Interviewer: A lone arginine stands out in a largely acidic site on our target, small ribosomal subunit protein uS19.

The target sequence is: MTDDFTYRGKTLEELQDMSHDELAELMDARARRKLERGLRENEEKLLEKLEDKDRVQTHLRGMIVLPEMVGKTIEIYNGQGFEEVDIEEDMIGHYFGEFAKTRKQVSHSAPGLGATRSSKHVPLK

The starting minibinder, 64 residues long, is: GLSPEEKREELRRILRRYRNLARDSEEMLEERKARGDPNAEEVYERAARIRLEQFLRAIRRVLQ

Predicted starting complex, target first:
């Protein structure tokens, strides 16, 4: 458990004590809209399973990561099978599908890494 | 406020959930170790710490 994690001024413990209505007001527009509209039946069933299990499988790539899920392992369907994802604090507010890429997609092993900027480079105007 | 009987029922539910999660976590640890996952113990210990903190907060909430 990281000692320094906060999400918009809240610790993980504070986030885990917040209702979904309170989380909706704190989180970004994507997560707010999902929570304000209300979770679907299969999404609520996922949360019920997580109350008694540390690991569950799901096809719900459009579900968002909630603070109550941190510390759980979720196996997320990627079109060919399930990818095991250990939920961490910095995943809160993201879609499940972001962490389970399809097996045919070349993961991002090359693009963008060669663009790392040294701290000593200052671009000219 | 919850009645004394309602508090006992809620505490029983919280304890059952904690025991179920602990058992599931042990099974996951053994599965990860069997497949040679080098992070098996780290994942287990992180989950156990979070689970304990959640359990204690749930107990405190009922008793307040």
């Amino acid at each position: 458990m990281t000692d320094d994690f906060t999400y918009r001024g809240k610790t993980l413990e504070e986030l885990q004590d917040m209702s979904h209505d309170e989380l909706a007001e704190l989180m970004d527009a994507r997560a707010r809209r999902k929570l304000e509209r209300g979770l679907r039946e299969n999404e609520e069933k996922l949360l019920e399973k997580l109350e008694d299990k540390d690991r569950v499988q799901t096809h719900l790539r459009g579900m968002i990561v909630l603070p109550e899920m941190v510390g759980k392992t979720i196996e997320i369907y990627n079109g060919q099978g399930f990818e095991e994802v250990d939920i961490e604090e910095d995943m809160i507010g993201h879609y499940f599908g972001e962490f389970a890429k399809t097996r045919k997609q070349v993961s991002h092993s090359a693009p963008g890494l060669g663009a790392t900027r040294s701290s000593k480079h200052v671009p000219l105007k | 406020g919850l009645s004394p009987e309602e508090k006992r029922e809620e505490l029983r539910r919280i304890l059952r959930r904690y025991r179920n999660l602990a058992r599931d976590s042990e099974e996951m640890l053994e599965e990860r170790k069997a497949r040679g996952d080098p992070n098996a113990e780290e994942v287990y210990e992180r989950a156990a710490r979070i689970r304990l903190e959640q359990f204690l907060r749930a107990i405190r909430r009922v008793l307040q």

How do they meet?

Designer: The binder's first helix lies against that arginine, target Arg55, while its second reaches from target Glu88 to Asp17. All structures and binding effects here are computed and would need checking by experiment.

Interviewer: The first design is L21Y/D24N/R46K/R49L. Binder Leu21 lies along target residues 51–54, Asp24 hydrogen-bonds to target backbone, Arg46 pairs with target Glu89, and Arg49 grazes target Met1. How would these swaps change the interaction?

Designer: They would weaken it greatly, by prediction. No reliable pose emerges, so contacts cannot explain why.

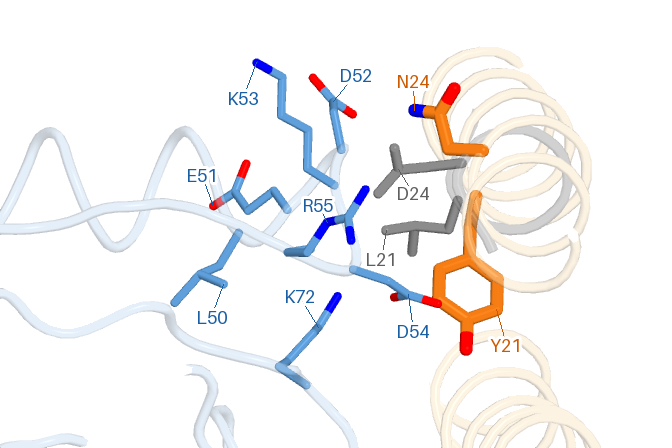
D24N and L21Y overlaid on the earlier pose near target Asp52 to Arg55, with old side chains gray, new ones orange and target residues blue. Dashes in these pictures mark polar contacts in a single prediction; a bond that most other predictions lack is treated as absent in the text.

Interviewer: Binder Asn20 brushes target Asp52, and Ala47 brushes target Asp54 and Gly71. Does N20S/A47G compromise binding relative to the start?

Designer: Yes, predicted binding falls, although Ser20 gains a hydrogen bond to target Asp52's backbone. Flexible glycine may destabilise the second helix.

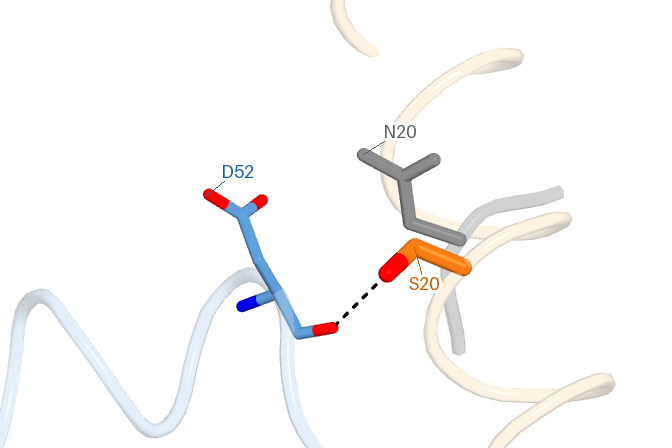
N20S beside target Asp52.

Interviewer: Categorise D24N/S25A/E31S/E53N: affinity-enhancing, reducing or neutral. Binder Asp24 bonds to the backbone of target Asp54 and Arg55, Glu31 pairs with that arginine, and the other two make marginal contact.

Designer: Strongly affinity-reducing, as modelled, with no dependable pose. Removing both acids facing target Arg55 may be responsible.

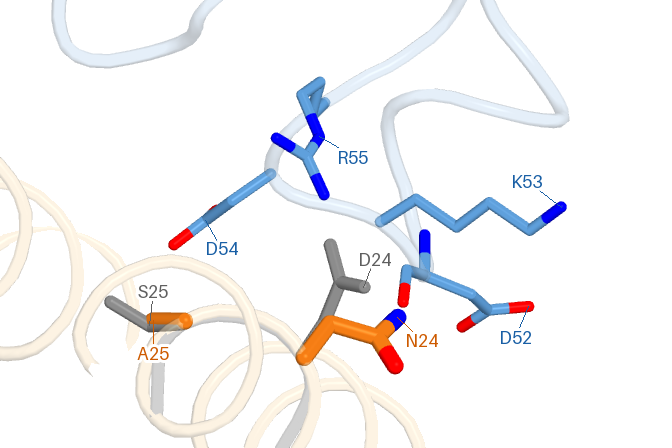
D24N and S25A overlaid on the earlier pose near target Asp54 and Arg55.

Interviewer: Is D24L/R32K likely to hurt? It replaces the same aspartate and binder Arg32, which forms salt bridges with target Glu84 and Asp86.

Designer: Yes, it is expected to hurt badly, leaving placement uncertain. Leucine's side chain cannot accept hydrogen bonds, which probably contributes.

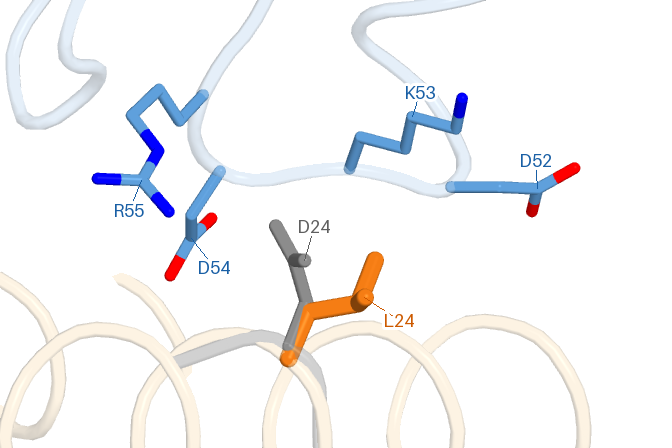
D24L overlaid on the earlier pose near target Asp54 and Arg55.

Interviewer: What does E31I/E53L do to binding? Binder Glu31 pairs with target Arg55, while Glu53 skims target Met1 and Glu13.

Designer: Predicted binding drops sharply, and the pose is unresolved. Losing the salt bridge is a plausible cause.

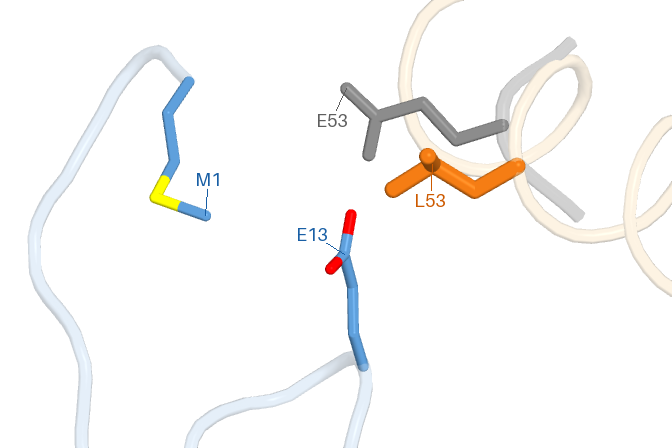
E53L near target Met1 and Glu13.

Interviewer: Binder Arg17 and Arg35 pair with target Glu51 and Glu84, Arg49 grazes target Met1, and Gln54 rests on target Gln16. How would R17K/R35N/R49Y/Q54H change things?

Designer: The modelled interaction becomes far weaker. Without a trustworthy pose, no single swap can be blamed.

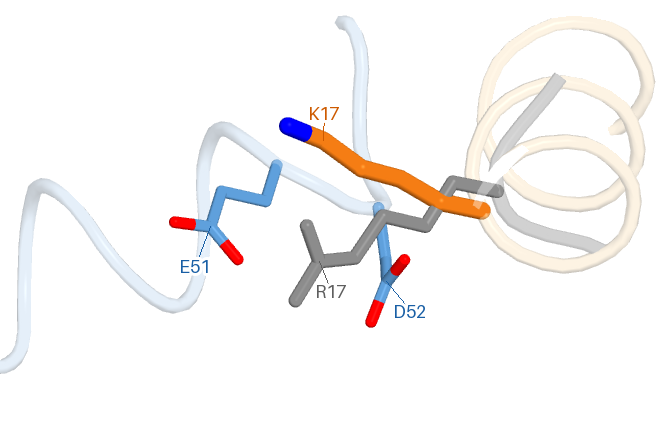
R17K overlaid on the earlier pose near target Glu51 and Asp52.

Interviewer: Does E31R/R51H compromise binding? The old residues form salt bridges with target Arg55 and Asp54, respectively.

Designer: Yes, it is predicted to, and placement is uncertain. The new arginine may repel target Arg55, while mostly neutral histidine is a poorer partner for an acid.

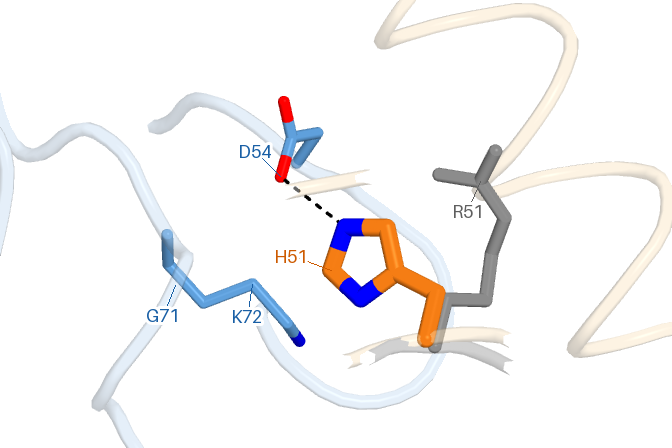
R51H near target Asp54, Gly71 and Lys72.

Interviewer: How would you categorise E53R/Q54R? On the binder's second helix, Glu53 skims target Met1 and Glu13, and Gln54 leans on target Gln16.

Designer: Affinity-enhancing by prediction, so it carries forward as the best design so far. Binder Arg53 pairs with target Asp3, while Arg54 keeps the Gln16 contact and hydrogen-bonds to target Glu68's backbone. Extra positive charge probably suits this acidic patch.

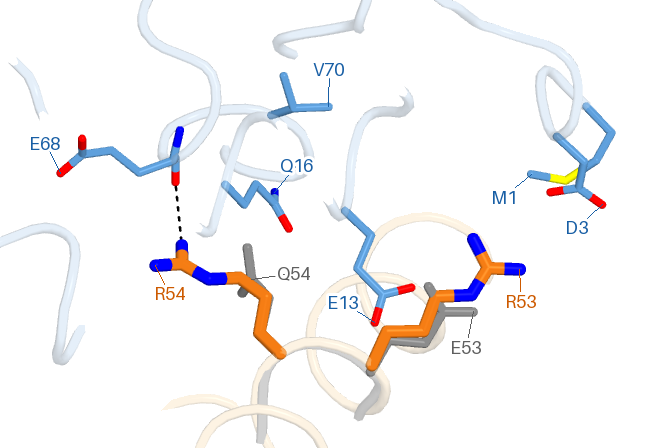
Q54R and E53R near target Asp3, Gln16 and Glu68.

Interviewer: Is N20M/L21A/R46V/R57P likely to hurt? Binder Asn20 and Leu21 sit by target Asp52, Arg46 pairs with target Glu89, and Arg57 with target Glu13 and Asp17.

Designer: Yes, predicted binding suffers greatly. Met20 and Ala21 touch only target Asp52, and both arginines' salt bridges vanish. Proline probably also distorts the helix.

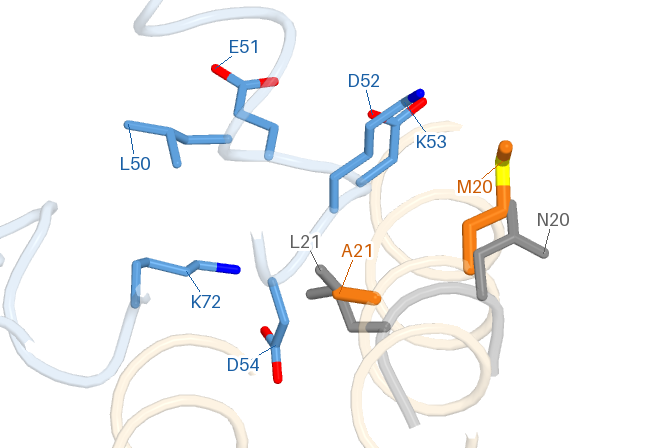
L21A and N20M near target Glu51, Asp52 and Lys53.

Interviewer: What does R46E/I50S do? Binder Arg46 contacts target Ile87, Glu88 and Glu89, and Ile50 nestles against target Val70.

Designer: It weakens computed binding severely, with no settled pose. Glutamate may be repelled by those acids, and serine offers little hydrophobic surface.

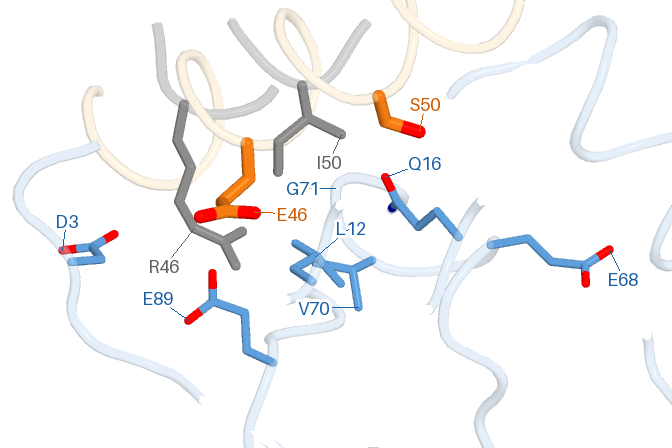
R46E and I50S near target Val70 and Glu89.

Interviewer: How would R32N/I50V change the interaction? Binder Arg32 engages target Thr73, Glu84 and Asp86, while Ile50 meets target Val70.

Designer: It would be much weaker, as modelled, and the pose is unclear. Short, neutral asparagine cannot form salt bridges, though trimming isoleucine may matter too.

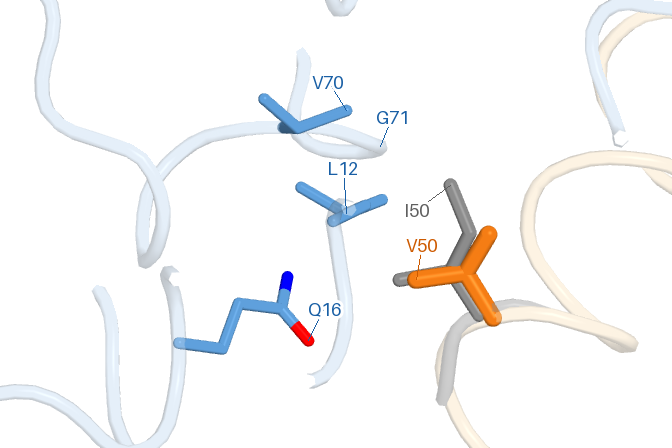
I50V overlaid on the earlier pose near target Leu12 and Val70.

Interviewer: Does D24E/M28I compromise binding? Binder Asp24 bonds to the backbone of target Asp54 and Arg55, and Met28 lies on target Arg55 and Thr73.

Designer: No, it is a predicted improvement, and both swaps stay. Glu24 keeps those bonds and lies against target Lys53 and Asp54, despite the latter's like charge. Ile28 meets target Asp54 and Arg55. Closer packing may explain the gain.

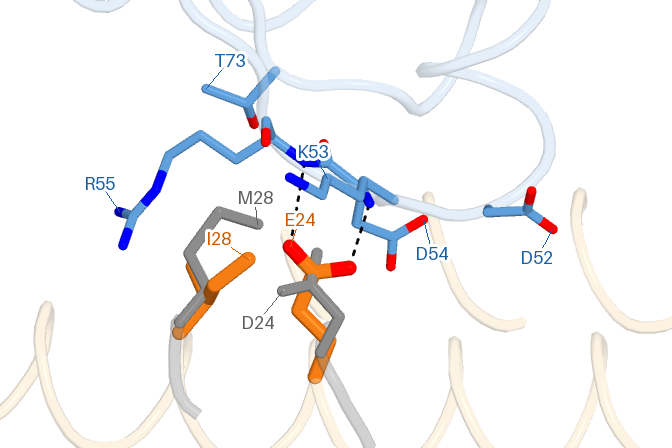
D24E and M28I near target Lys53, Asp54 and Arg55.

Interviewer: Categorise R17K/E24R/R54Q/R57I. In order, the old residues hold target Glu51 and Asp52, the backbone around Arg55, Glu68, and Glu13 and Asp17.

Designer: Affinity-reducing in the prediction, with a different pose. Binder Lys17 and Arg24 now pair with target Asp17 and Glu22. Losing several anchors probably lets the binder shift.

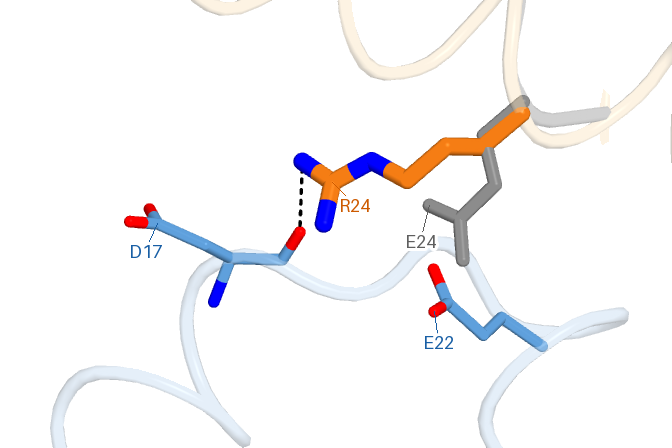
E24R near target Asp17 and Glu22, with the old binder overlaid on the new pose.

Interviewer: Is R17M/R32V/R51K/R54N likely to hurt? These arginines all contact target acids, including Glu51, Glu84, Asp54 and Glu68.

Designer: Yes, expected binding is far poorer, with no credible pose. Shedding so much positive charge probably undermines attraction to this site.

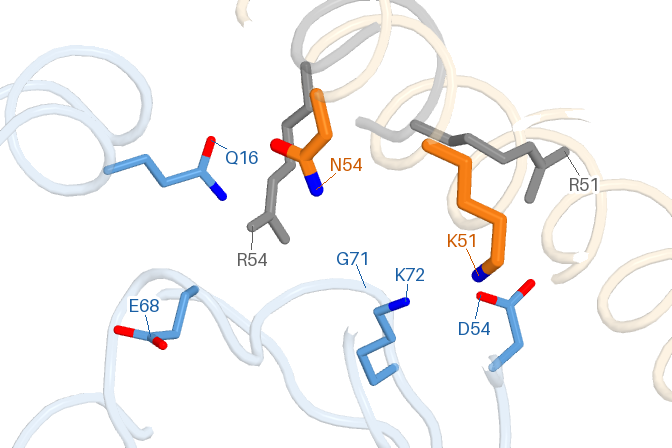
R54N and R51K overlaid on the earlier pose near target Asp54 and Glu68.

Interviewer: What does I28R/R35H do? Binder Ile28 rests on target Asp54 and Arg55, and Arg35 pairs with target Glu84.

Designer: Predicted binding falls steeply, and placement is uncertain. The new arginine may repel target Arg55, and histidine probably loses the salt bridge.

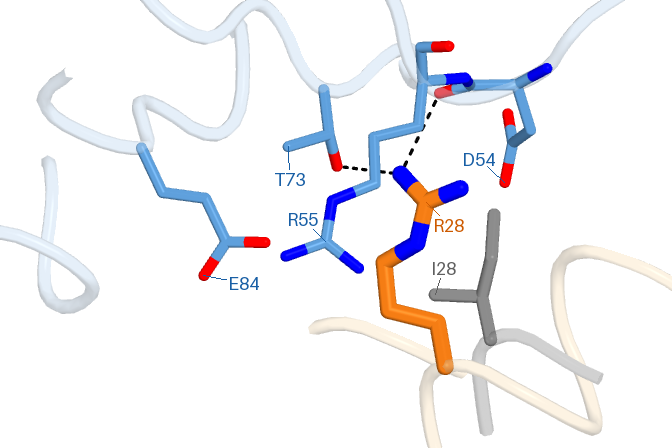
I28R near target Asp54, Arg55 and Glu84.

Interviewer: How would S25A/E42A/A47Y/L56E change the interaction? Binder Ser25 and Ala47 graze target Asp54 and Gly71, and the other two make no lasting contact.

Designer: It would strengthen it, as modelled, giving the best design so far. Tyr47 spreads across target Gly71, Lys72, Asp86 and Glu88, hydrogen-bonding to Glu88 and Ile87's backbone. Binder Arg32 loses its bond to target Thr73. The tyrosine plausibly fills unused space, though its contribution is not isolated.

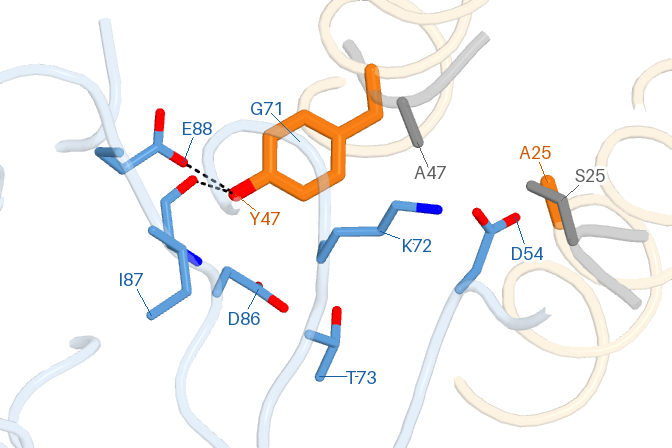
A47Y and S25A near target Asp54, Gly71, Ile87 and Glu88.

Interviewer: Does E24H/I50H compromise that design? Binder Glu24 bonds to the backbone of target Asp54 and Arg55, and Ile50 now touches target Leu12 and Gly71.

Designer: Yes, heavily, by prediction. His24 loses the bond to target Arg55, His50 trades target Leu12 for Val70, and binder Tyr47 loses its backbone bond. The histidine rings may fit poorly.

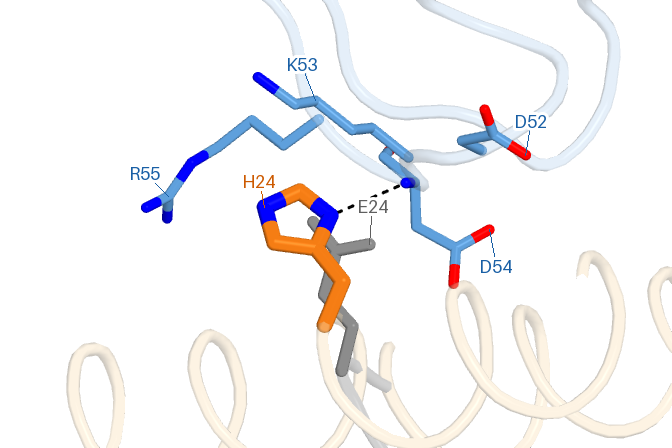
E24H near target Lys53, Asp54 and Arg55.

Interviewer: Categorise E24N/E26A/E31K/Y47A. Binder Glu24 and Glu31 hold target Arg55, Glu26 has no steady partner, and Tyr47 spans target Gly71 and Glu88.

Designer: Strongly affinity-reducing, as computed, with no reliable pose. Losing the ring and placing lysine near target Arg55 could both contribute.

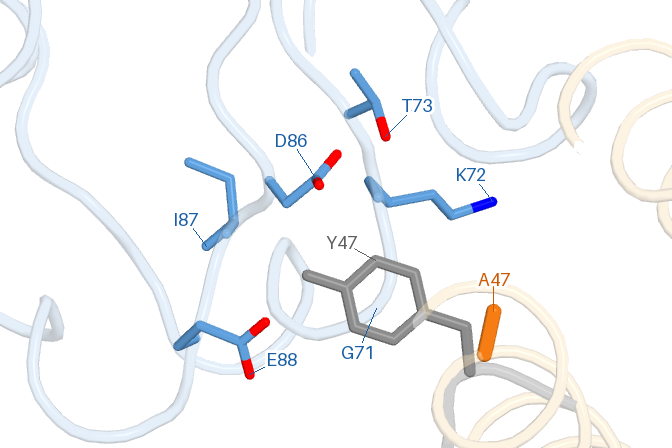
Y47A overlaid on the earlier pose near target Gly71 and Glu88.

Interviewer: Is E31Y/Y47L likely to hurt? Binder Glu31 pairs with target Arg55, and Tyr47 bonds to target Ile87 and Glu88.

Designer: Yes, the predicted loss is large and the pose unresolved. Tyrosine lacks glutamate's charge and leucine lacks tyrosine's hydroxyl, so both interactions probably suffer.

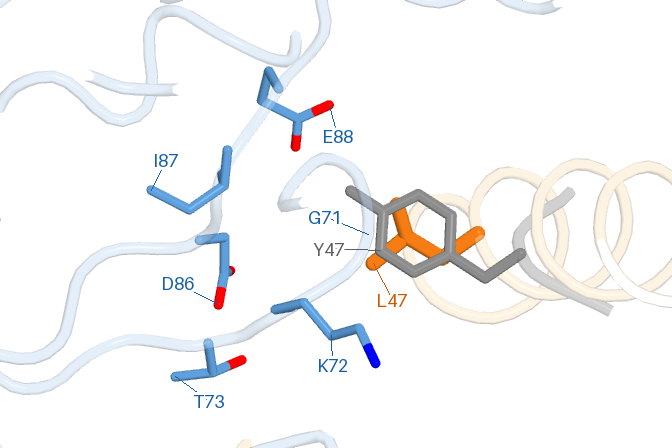
Y47L near target Gly71, Ile87 and Glu88.

Interviewer: Which design is best overall?

Designer: The one combining E53R/Q54R, D24E/M28I and S25A/E42A/A47Y/L56E. It is predicted to bind far better than the start, with a confidently modelled interface.

Its sequence is: GLSPEEKREELRRILRRYRNLAREAEEILEERKARGDPNAEAVYERYARIRLRRFERAIRRVLQ

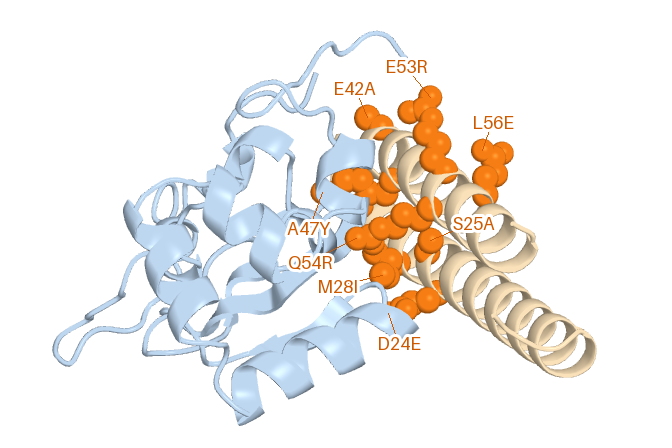
The final complex, with the target pale blue, the binder pale orange and side chains changed from the start as orange spheres.

Interviewer: What does this target want from a binder?

Designer: The predictions favor arginines facing its acids: binder positions 17 for target Glu51 and Asp52, 32 and 35 for Glu84, 46 for Glu88, 51 for Asp54, 54 for Glu68's backbone, and 53, 57 and 61 for Glu13 and Asp17.

Around target Arg55 they favor different chemistry on the binder: an acid at 24 to accept backbone hydrogen bonds, glutamate at 31 for the salt bridge, and hydrophobic packing at 21 and 28. Along the second helix, they favor tyrosine at 47 and isoleucine at 50.

Because swaps come in groups, individual roles remain inferences. Still, the predictions argue against stripping interface arginines, removing the acids at 24 and 31, adding positive charge at 28 or 31, making 50 polar, or putting glycine or proline within the second helix.